Changing an antibody Fv against YecH

The target was a bacterial YecH family metal-binding protein: MSEDNKQIHGHAVMDMMIAADKPYSRETLRAEIIQRYGEDARFYTCSASDLDADELIDFLEAHGKFAGADSSFRVDPSKRCADDE

The starting heavy (HC) and light (LC) variable domains, each numbered sequentially: VH: EVQLQESGPSLVKPSQTLSLTCSVTGDSITSKYWSWIRKFPGNKLEYMGYIFKSGSLIYHPSLKSRISITRDTSKNQYYLQLNSVTTEDTATYYCARLPYPYWGQGTSVTVSS VL: DIVLTQSPATLSVTPGDSVSLSCRASQSVSKELHWYQQKSHESPRLLIKYVSERASGIPSRFSGSGSGTDFTLSINSVETEDFGMYFCQQGLLLLFTFGGGTKLEIK

Predicted complex (target, then binder):
Amino acid sequence: MSEDNKQIHGHAVMDMMIAADKPYSRETLRAEIIQRYGEDARFYTCSASDLDADELIDFLEAHGKFAGADSSFRVDPSKRCADDE
Amino acid sequence: EVQLQESGPSLVKPSQTLSLTCSVTGDSITSKYWSWIRKFPGNKLEYMGYIFKSGSLIYHPSLKSRISITRDTSKNQYYLQLNSVTTEDTATYYCARLPYPYWGQGTSVTVSS
Amino acid sequence: DIVLTQSPATLSVTPGDSVSLSCRASQSVSKELHWYQQKSHESPRLLIKYVSERASGIPSRFSGSGSGTDFTLSINSVETEDFGMYFCQQGLLLLFTFGGGTKLEIK
Repeated sequence: MSEDNKQIHGHAVMDMMIAADKPYSRETLRAEIIQRYGEDARFYTCSASDLDADELIDFLEAHGKFAGADSSFRVDPSKRCADDE
Repeated sequence: EVQLQESGPSLVKPSQTLSLTCSVTGDSITSKYWSWIRKFPGNKLEYMGYIFKSGSLIYHPSLKSRISITRDTSKNQYYLQLNSVTTEDTATYYCARLPYPYWGQGTSVTVSS
Repeated sequence: DIVLTQSPATLSVTPGDSVSLSCRASQSVSKELHWYQQKSHESPRLLIKYVSERASGIPSRFSGSGSGTDFTLSINSVETEDFGMYFCQQGLLLLFTFGGGTKLEIK
């Protein structure tokens, strides 16, 4: 890699969703991540790095961060930092 | 309880390679992500790089050409190699588990002729 | 890189004084701002995570506040064991960066 790749903490995406205060589908979430951070953005979490937007969404879902239906979900604020400790 | 311990030489000559070991007990080095951090004279702290549970590596851009972080999961240890050191690499070196570190005690390394 | 600027560089106080330490970020770090204490010959110790959450075992006289780019660590009624260095650290972007530190010393 010849360029500095700054990786953004997945908390930022969860905070974006909380601040927006609206439900998401996977498609609308991906679009907002890309709009805010760019297509080339990379993300990290407490246990994973170098995630693109889709991989980050998969990670957050797999770790129980979302509540609601697949086409209409939100971040569960109580789960924002549940795995950090 | 997680514990980290740095080991390695306290004196290294310019142009040589600095090699440090972090020995970890109380957690697996494949469960979180792990870092080397250094404190320069004058109290400036700098993250040098990270190794994630997958083995993925992230290095400070200014160190990228001469730093290597590796691990031995069977020994629950990870390592720092910093090539071509100069006196500007004199610092206290810490290993740490992230995101909220248990820090090692730190090991003082002087680079001098 | 996100630059964290801490002020003042040195703060001289008498035990019992209440103090505030400032950390300003060159760009928003959201809530990913943490505070560490480092005493002489010790490793850094996490005090506050996510701006305002005290780490386990940290006395209630320590508190954090702020948002975005401006953050404050407050110590209500400084005790003799509180003297040492204080660093802020951003955790939004890898690589993490530290502020230059504030030295809290006895007057």

Nothing was measured experimentally; all structures and binding effects are computational predictions.

The first trial combined HC F52Q, S54N and I58L. HC F52 had rested against target Y44, A48 and S49, HC I58 had grazed target Q7 and S49, and HC S54 had no lasting contact. The variant ranked higher and became the incumbent. HC Q52 hydrogen-bonded to target S49, HC L58 reached target D4 and N5, and HC N54 stayed free. HC Y33 also gained hydrogen bonds to the target backbone, so the benefit may have been partly indirect.

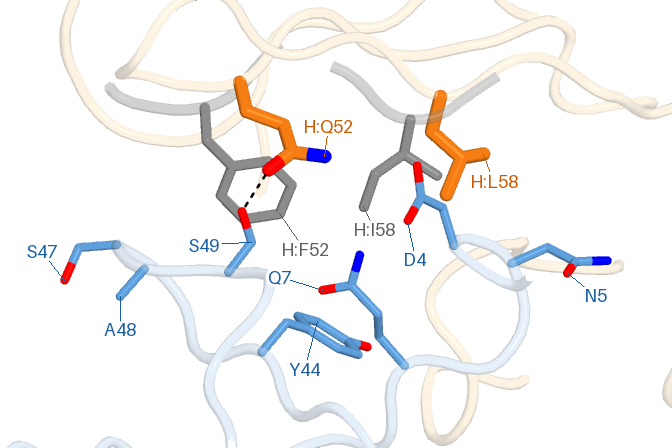
HC F52Q and I58L near target D4, N5, Y44 and S49, with old side chains gray, new ones orange and target residues blue. Dashes in these pictures mark polar contacts in a single prediction; some don't hold up in repeat predictions, and the text doesn't count them.

Trial 2 tried HC S56N, HC P99D and LC L93I. In the incumbent, HC S56 made no stable contact, HC P99 touched target D84, and LC L93 lay against target K6 and I8. By the model, this design was much less likely to bind, and it was dropped. It could not be placed reliably on the target, leaving no contacts to explain why.

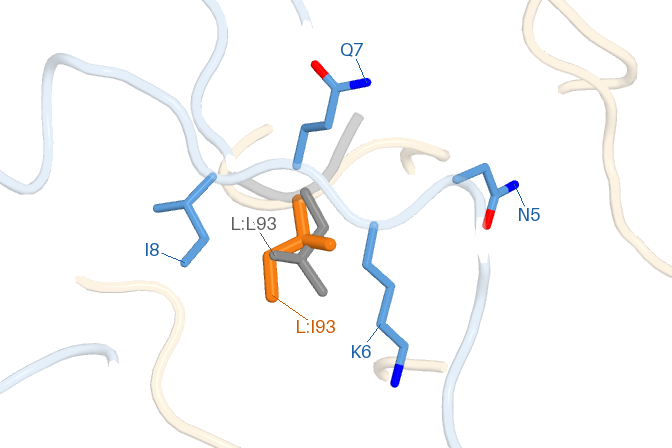
LC L93I with target N5, K6, Q7 and I8.

Trial 3 paired HC Q52F with HC P99D, replacing the hydrogen-bond partner of target S49 and the proline beside target D84. It ranked lower and was set aside. HC F52 touched only target S49, while HC D99 merely brushed target C46. Neither apparently made up for the contacts surrendered.

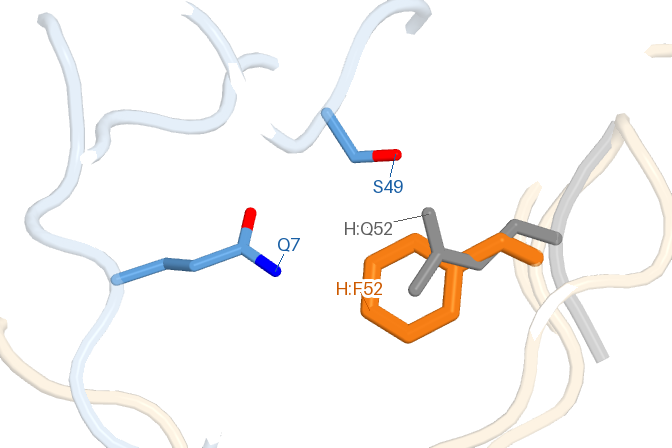
HC Q52F with target Q7 and S49.

In trial 4, HC L58F and LC L93I altered the leucines touching target D4 and N5, and target K6 and I8, respectively. The incumbent held, as the pair ranked lower. HC F58 scarcely reached target N5, LC I93 kept only target K6, and LC L95 lost target N5. A looser fit along the target's N-terminal stretch may have been the cost.

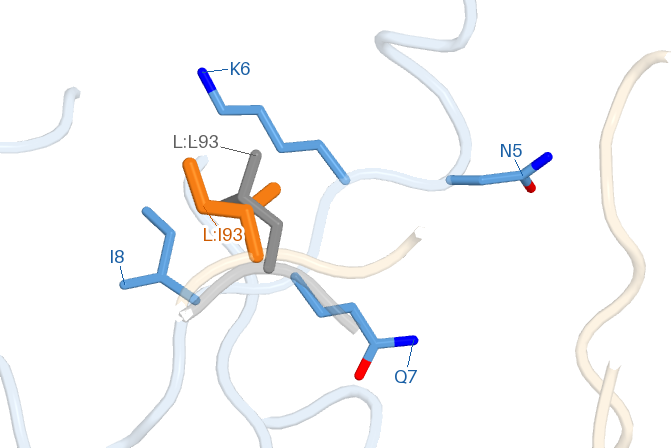
LC L93I beside target residues N5 to I8.

Trial 5 brought LC K31Y, at a lysine on the fringe of target D15 and R80, and LC L93F, at the leucine against target K6 and I8. The model judged binding less likely, and neither was kept. LC Y31 remained peripheral, LC F93 held only target I8, and LC E32 lost target H9. The added aromatic bulk seemed to buy no useful packing.

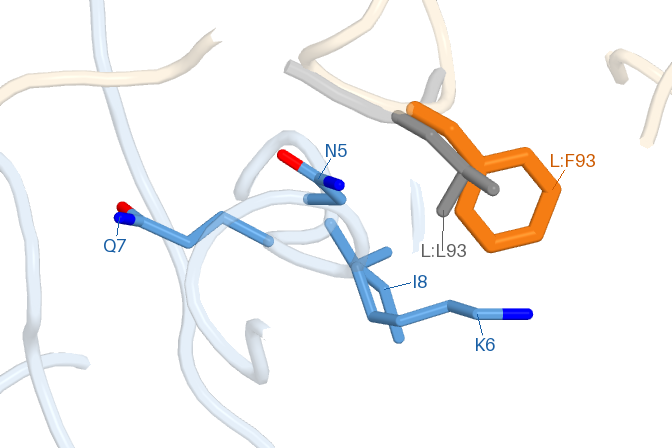
LC L93F with target N5, K6, Q7 and I8.

Trial 6 made LC S30K, K31Y and L93V. The serine had hydrogen-bonded to target D15, the lysine had skirted target D15 and R80, and the leucine had contacted target K6 and I8. The design ranked far lower and was discarded. With no dependable model of the complex, the cause remained unknown.

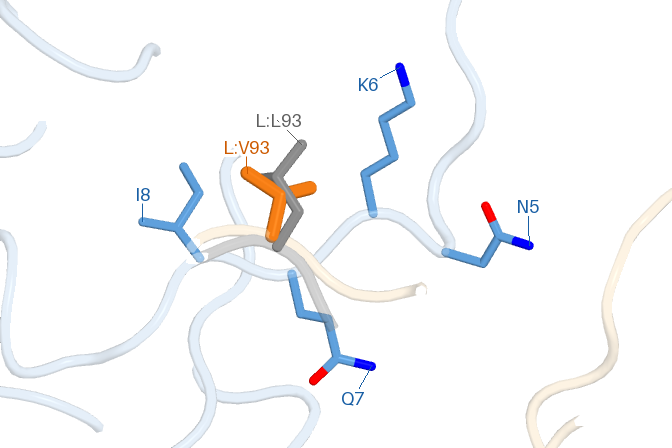
LC L93V with target N5, K6, Q7 and I8.

Trial 7 joined HC Q52F, at the glutamine bonded to target S49, with LC G91S, where the backbone hydrogen-bonded to target Y44. This variant was more likely to bind, by the model, and took over as incumbent. HC F52 spread across target S47, A48 and S49, LC S91 kept the backbone bond, and HC Y50 gained a hydrogen bond to target Q7. The ring covered more than in trial 3, suggesting that its value depended on accompanying changes.

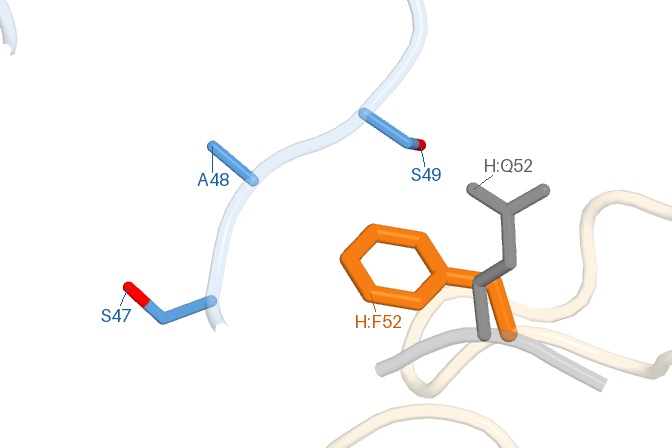
HC Q52F with target S47, A48 and S49.

Trial 8 tested HC P99D and LC F96M. The proline by then had no persistent contact, and the phenylalanine only skimmed target Y44. The pair ranked higher, and both were carried forward. HC D99 met target C46 and LC M96 settled against target Y44, although HC Y50 lost its bond to target Q7. Flexible methionine may have fitted the tyrosine better than a rigid ring, but neither change was tested alone.

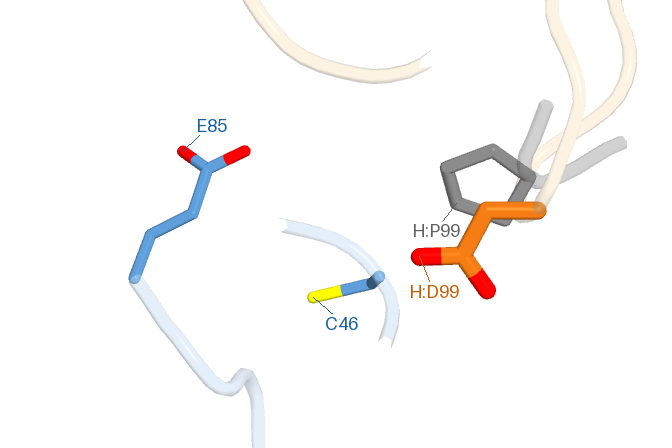
HC P99D with target C46 and E85.

Next, trial 9 introduced LC L92S and L93Y. LC L92 had shared a backbone hydrogen bond with target H9, and LC L93 had touched target K6 and I8. The result ranked far below the incumbent, which stayed. Both new residues preserved those contacts, but LC L95 lost its backbone bond to target N5. More polar side chains may have unsettled the loop, though the contacts hardly explained so large a fall.

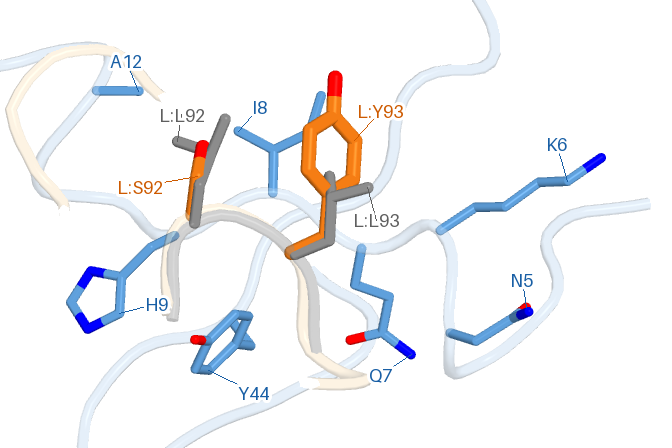
LC L93Y and L92S with target N5, K6, I8 and H9.

Trial 10 combined HC S56N, at a marginal contact with target S49, HC L58F, against target D4 and N5, and LC S30L, at the serine bonded to target D15. The ranking hardly moved, so none was adopted. Both HC positions kept their contacts, LC L30 touched target A12 instead, and HC Y33 lost its bonds to the target backbone. New nonpolar contact perhaps offset the lost hydrogen bonds.

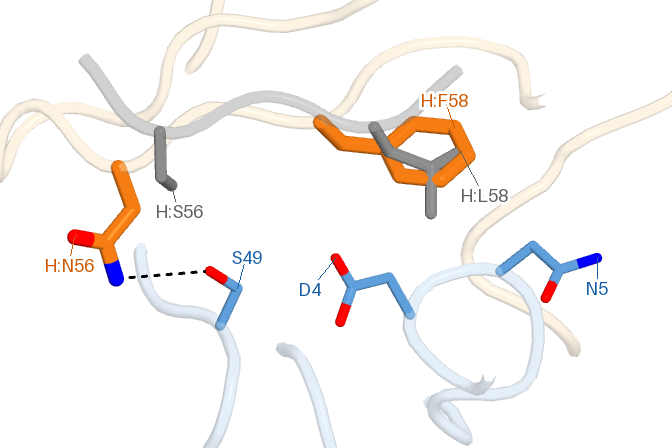
HC L58F and S56N with target D4, N5 and S49.

Trial 11 made HC Y33R and LC L92I. The tyrosine had covered target T45 to S47 and bonded to the backbone of target T45 and A48; the leucine's backbone had paired with target H9. By the model, binding was about as likely as before, and the incumbent remained. HC R33 only grazed target Y44 and C46, while LC I92 kept its bond and added target I8. Either the tyrosine was dispensable or the new packing compensated.

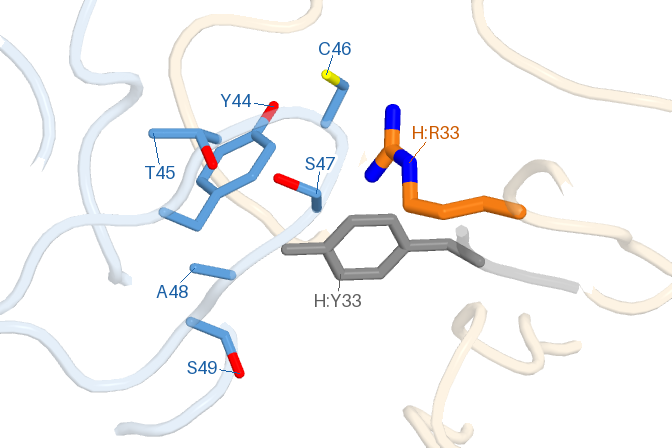
HC Y33R with target residues Y44 to S49.

Trial 12 coupled LC S91G, at the backbone bond to target Y44, with LC L93I, beside target K6 and I8. It ranked much lower and went no further. LC G91 retained the bond, LC I93 touched only target K6, and both HC L58 and LC L95 lost target N5. Glycine may have made the loop too flexible, an inference consistent with trial 7.

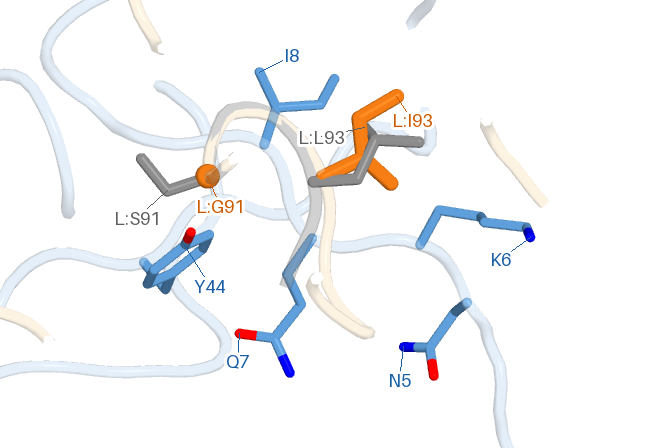
LC L93I and S91G with target N5, K6, I8 and Y44.

In trial 13, LC S30K and S91H replaced the serines bonded to target D15 and Y44, respectively. Binding became far less likely, by the model, and both were rejected. LC K30 lost its bond and sat near target R36, another positive charge. LC H91 kept its backbone bond and touched target H9, but LC M96 lost target Y44. Repulsion, crowding or both could have been responsible.

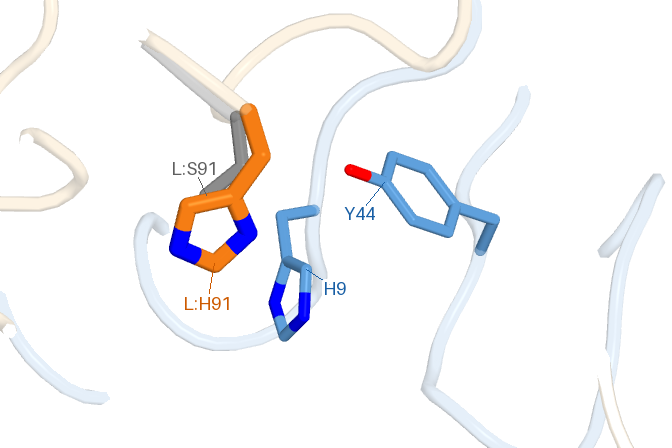
LC S91H with target H9 and Y44.

Trial 14 tried HC Y33N, at the tyrosine spanning target T45 to A48, and LC L93F, next to target K6 and I8. The variant ranked lower, leaving the incumbent in place. HC N33 bonded to the backbone of target C46, and LC F93 kept both contacts. However, HC F52 lost target S49 and LC M96 lost target Y44, which may have outweighed small gains elsewhere.

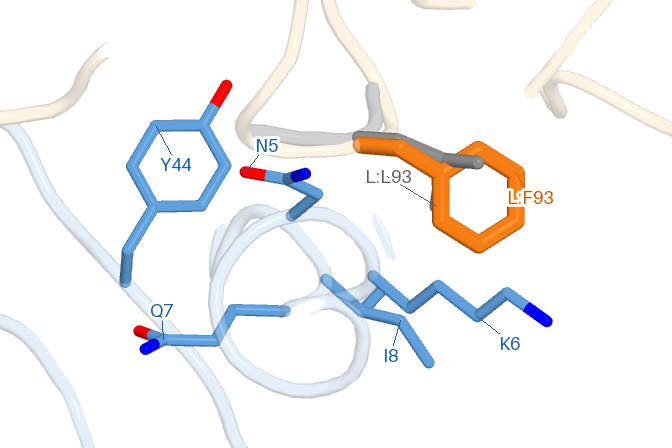
LC L93F with target K6, I8 and Y44.

Trial 15 combined HC Y33S, HC L58F and LC L93I. The old residues had touched target T45 to A48, target D4 and N5, and target K6 and I8, respectively. The model rated this design more likely to bind, making it the incumbent. HC S33 bonded to the backbone of target C46, HC F58 moved to target Q7, and LC I93 held target K6. HC F52 gained target Y44, S47 and A48, while the bonds to target D15 and N5 disappeared. Since the other two changes had ranked lower in trial 4, the small serine plausibly helped by letting the target sit closer, though the background also differed.

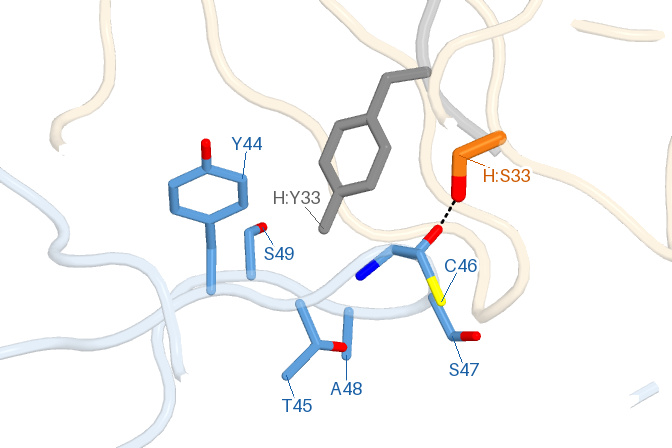
HC Y33S with target residues Y44 to S49.

Trial 16 tested HC S56N and L57Y. The serine had hydrogen-bonded to both the backbone and side chain of target S49, which the leucine just brushed. The design ranked about level, and the incumbent was retained. HC N56 kept only the backbone bond and HC Y57 stayed peripheral, so the larger side chains seemed to add little.

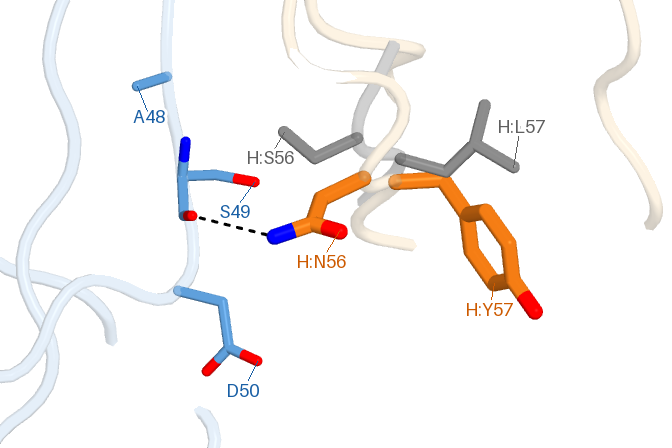
HC S56N and L57Y with target A48, S49 and D50.

The best design came from trial 15 and ranked far above the start, with a confidently predicted interface. It carried HC Y33S, S54N, I58F and P99D, and LC G91S, L93I and F96M, with HC F52 restored.

Its sequence was: VH: EVQLQESGPSLVKPSQTLSLTCSVTGDSITSKSWSWIRKFPGNKLEYMGYIFKNGSLFYHPSLKSRISITRDTSKNQYYLQLNSVTTEDTATYYCARLDYPYWGQGTSVTVSS VL: DIVLTQSPATLSVTPGDSVSLSCRASQSVSKELHWYQQKSHESPRLLIKYVSERASGIPSRFSGSGSGTDFTLSINSVETEDFGMYFCQQSLILLMTFGGGTKLEIK

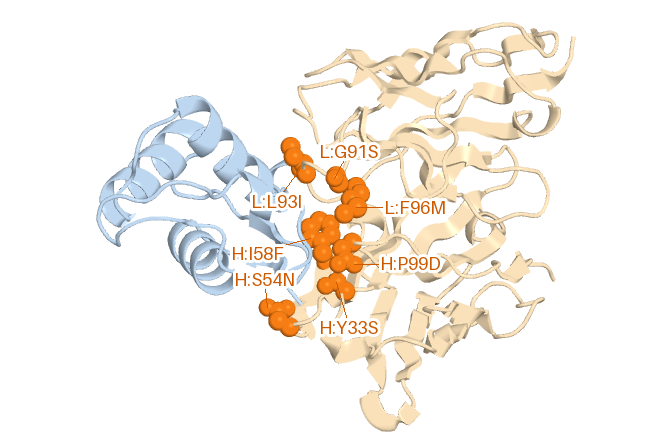
The whole final complex, with the target pale blue, the binder pale orange and side chains differing from the start as orange spheres.

For this target, the predictions favored a close fit around target Y44 to S49: an aromatic ring at HC 52, small polar residues at HC 33 and 56 for hydrogen bonds, backbone bonds from HC K53 and N54 to target S47, and serine at LC 91 with flexible, nonpolar methionine at LC 96 beside target Y44. Along target K6 to H9, they favored aliphatic residues at LC 92 to 94, with backbone bonds to target Q7 and H9, and HC F58 against target Q7. LC E32 and Y50 flanked target H11, while salt bridges joined LC E32 to target R80 and HC K32 to target E85.

The predictions disfavored designs with lysine at LC 30, tyrosine at LC 31, histidine or a return to glycine at LC 91, or aromatic residues at LC 93. All were tested alongside other changes, so these preferences are best read as applying to combinations.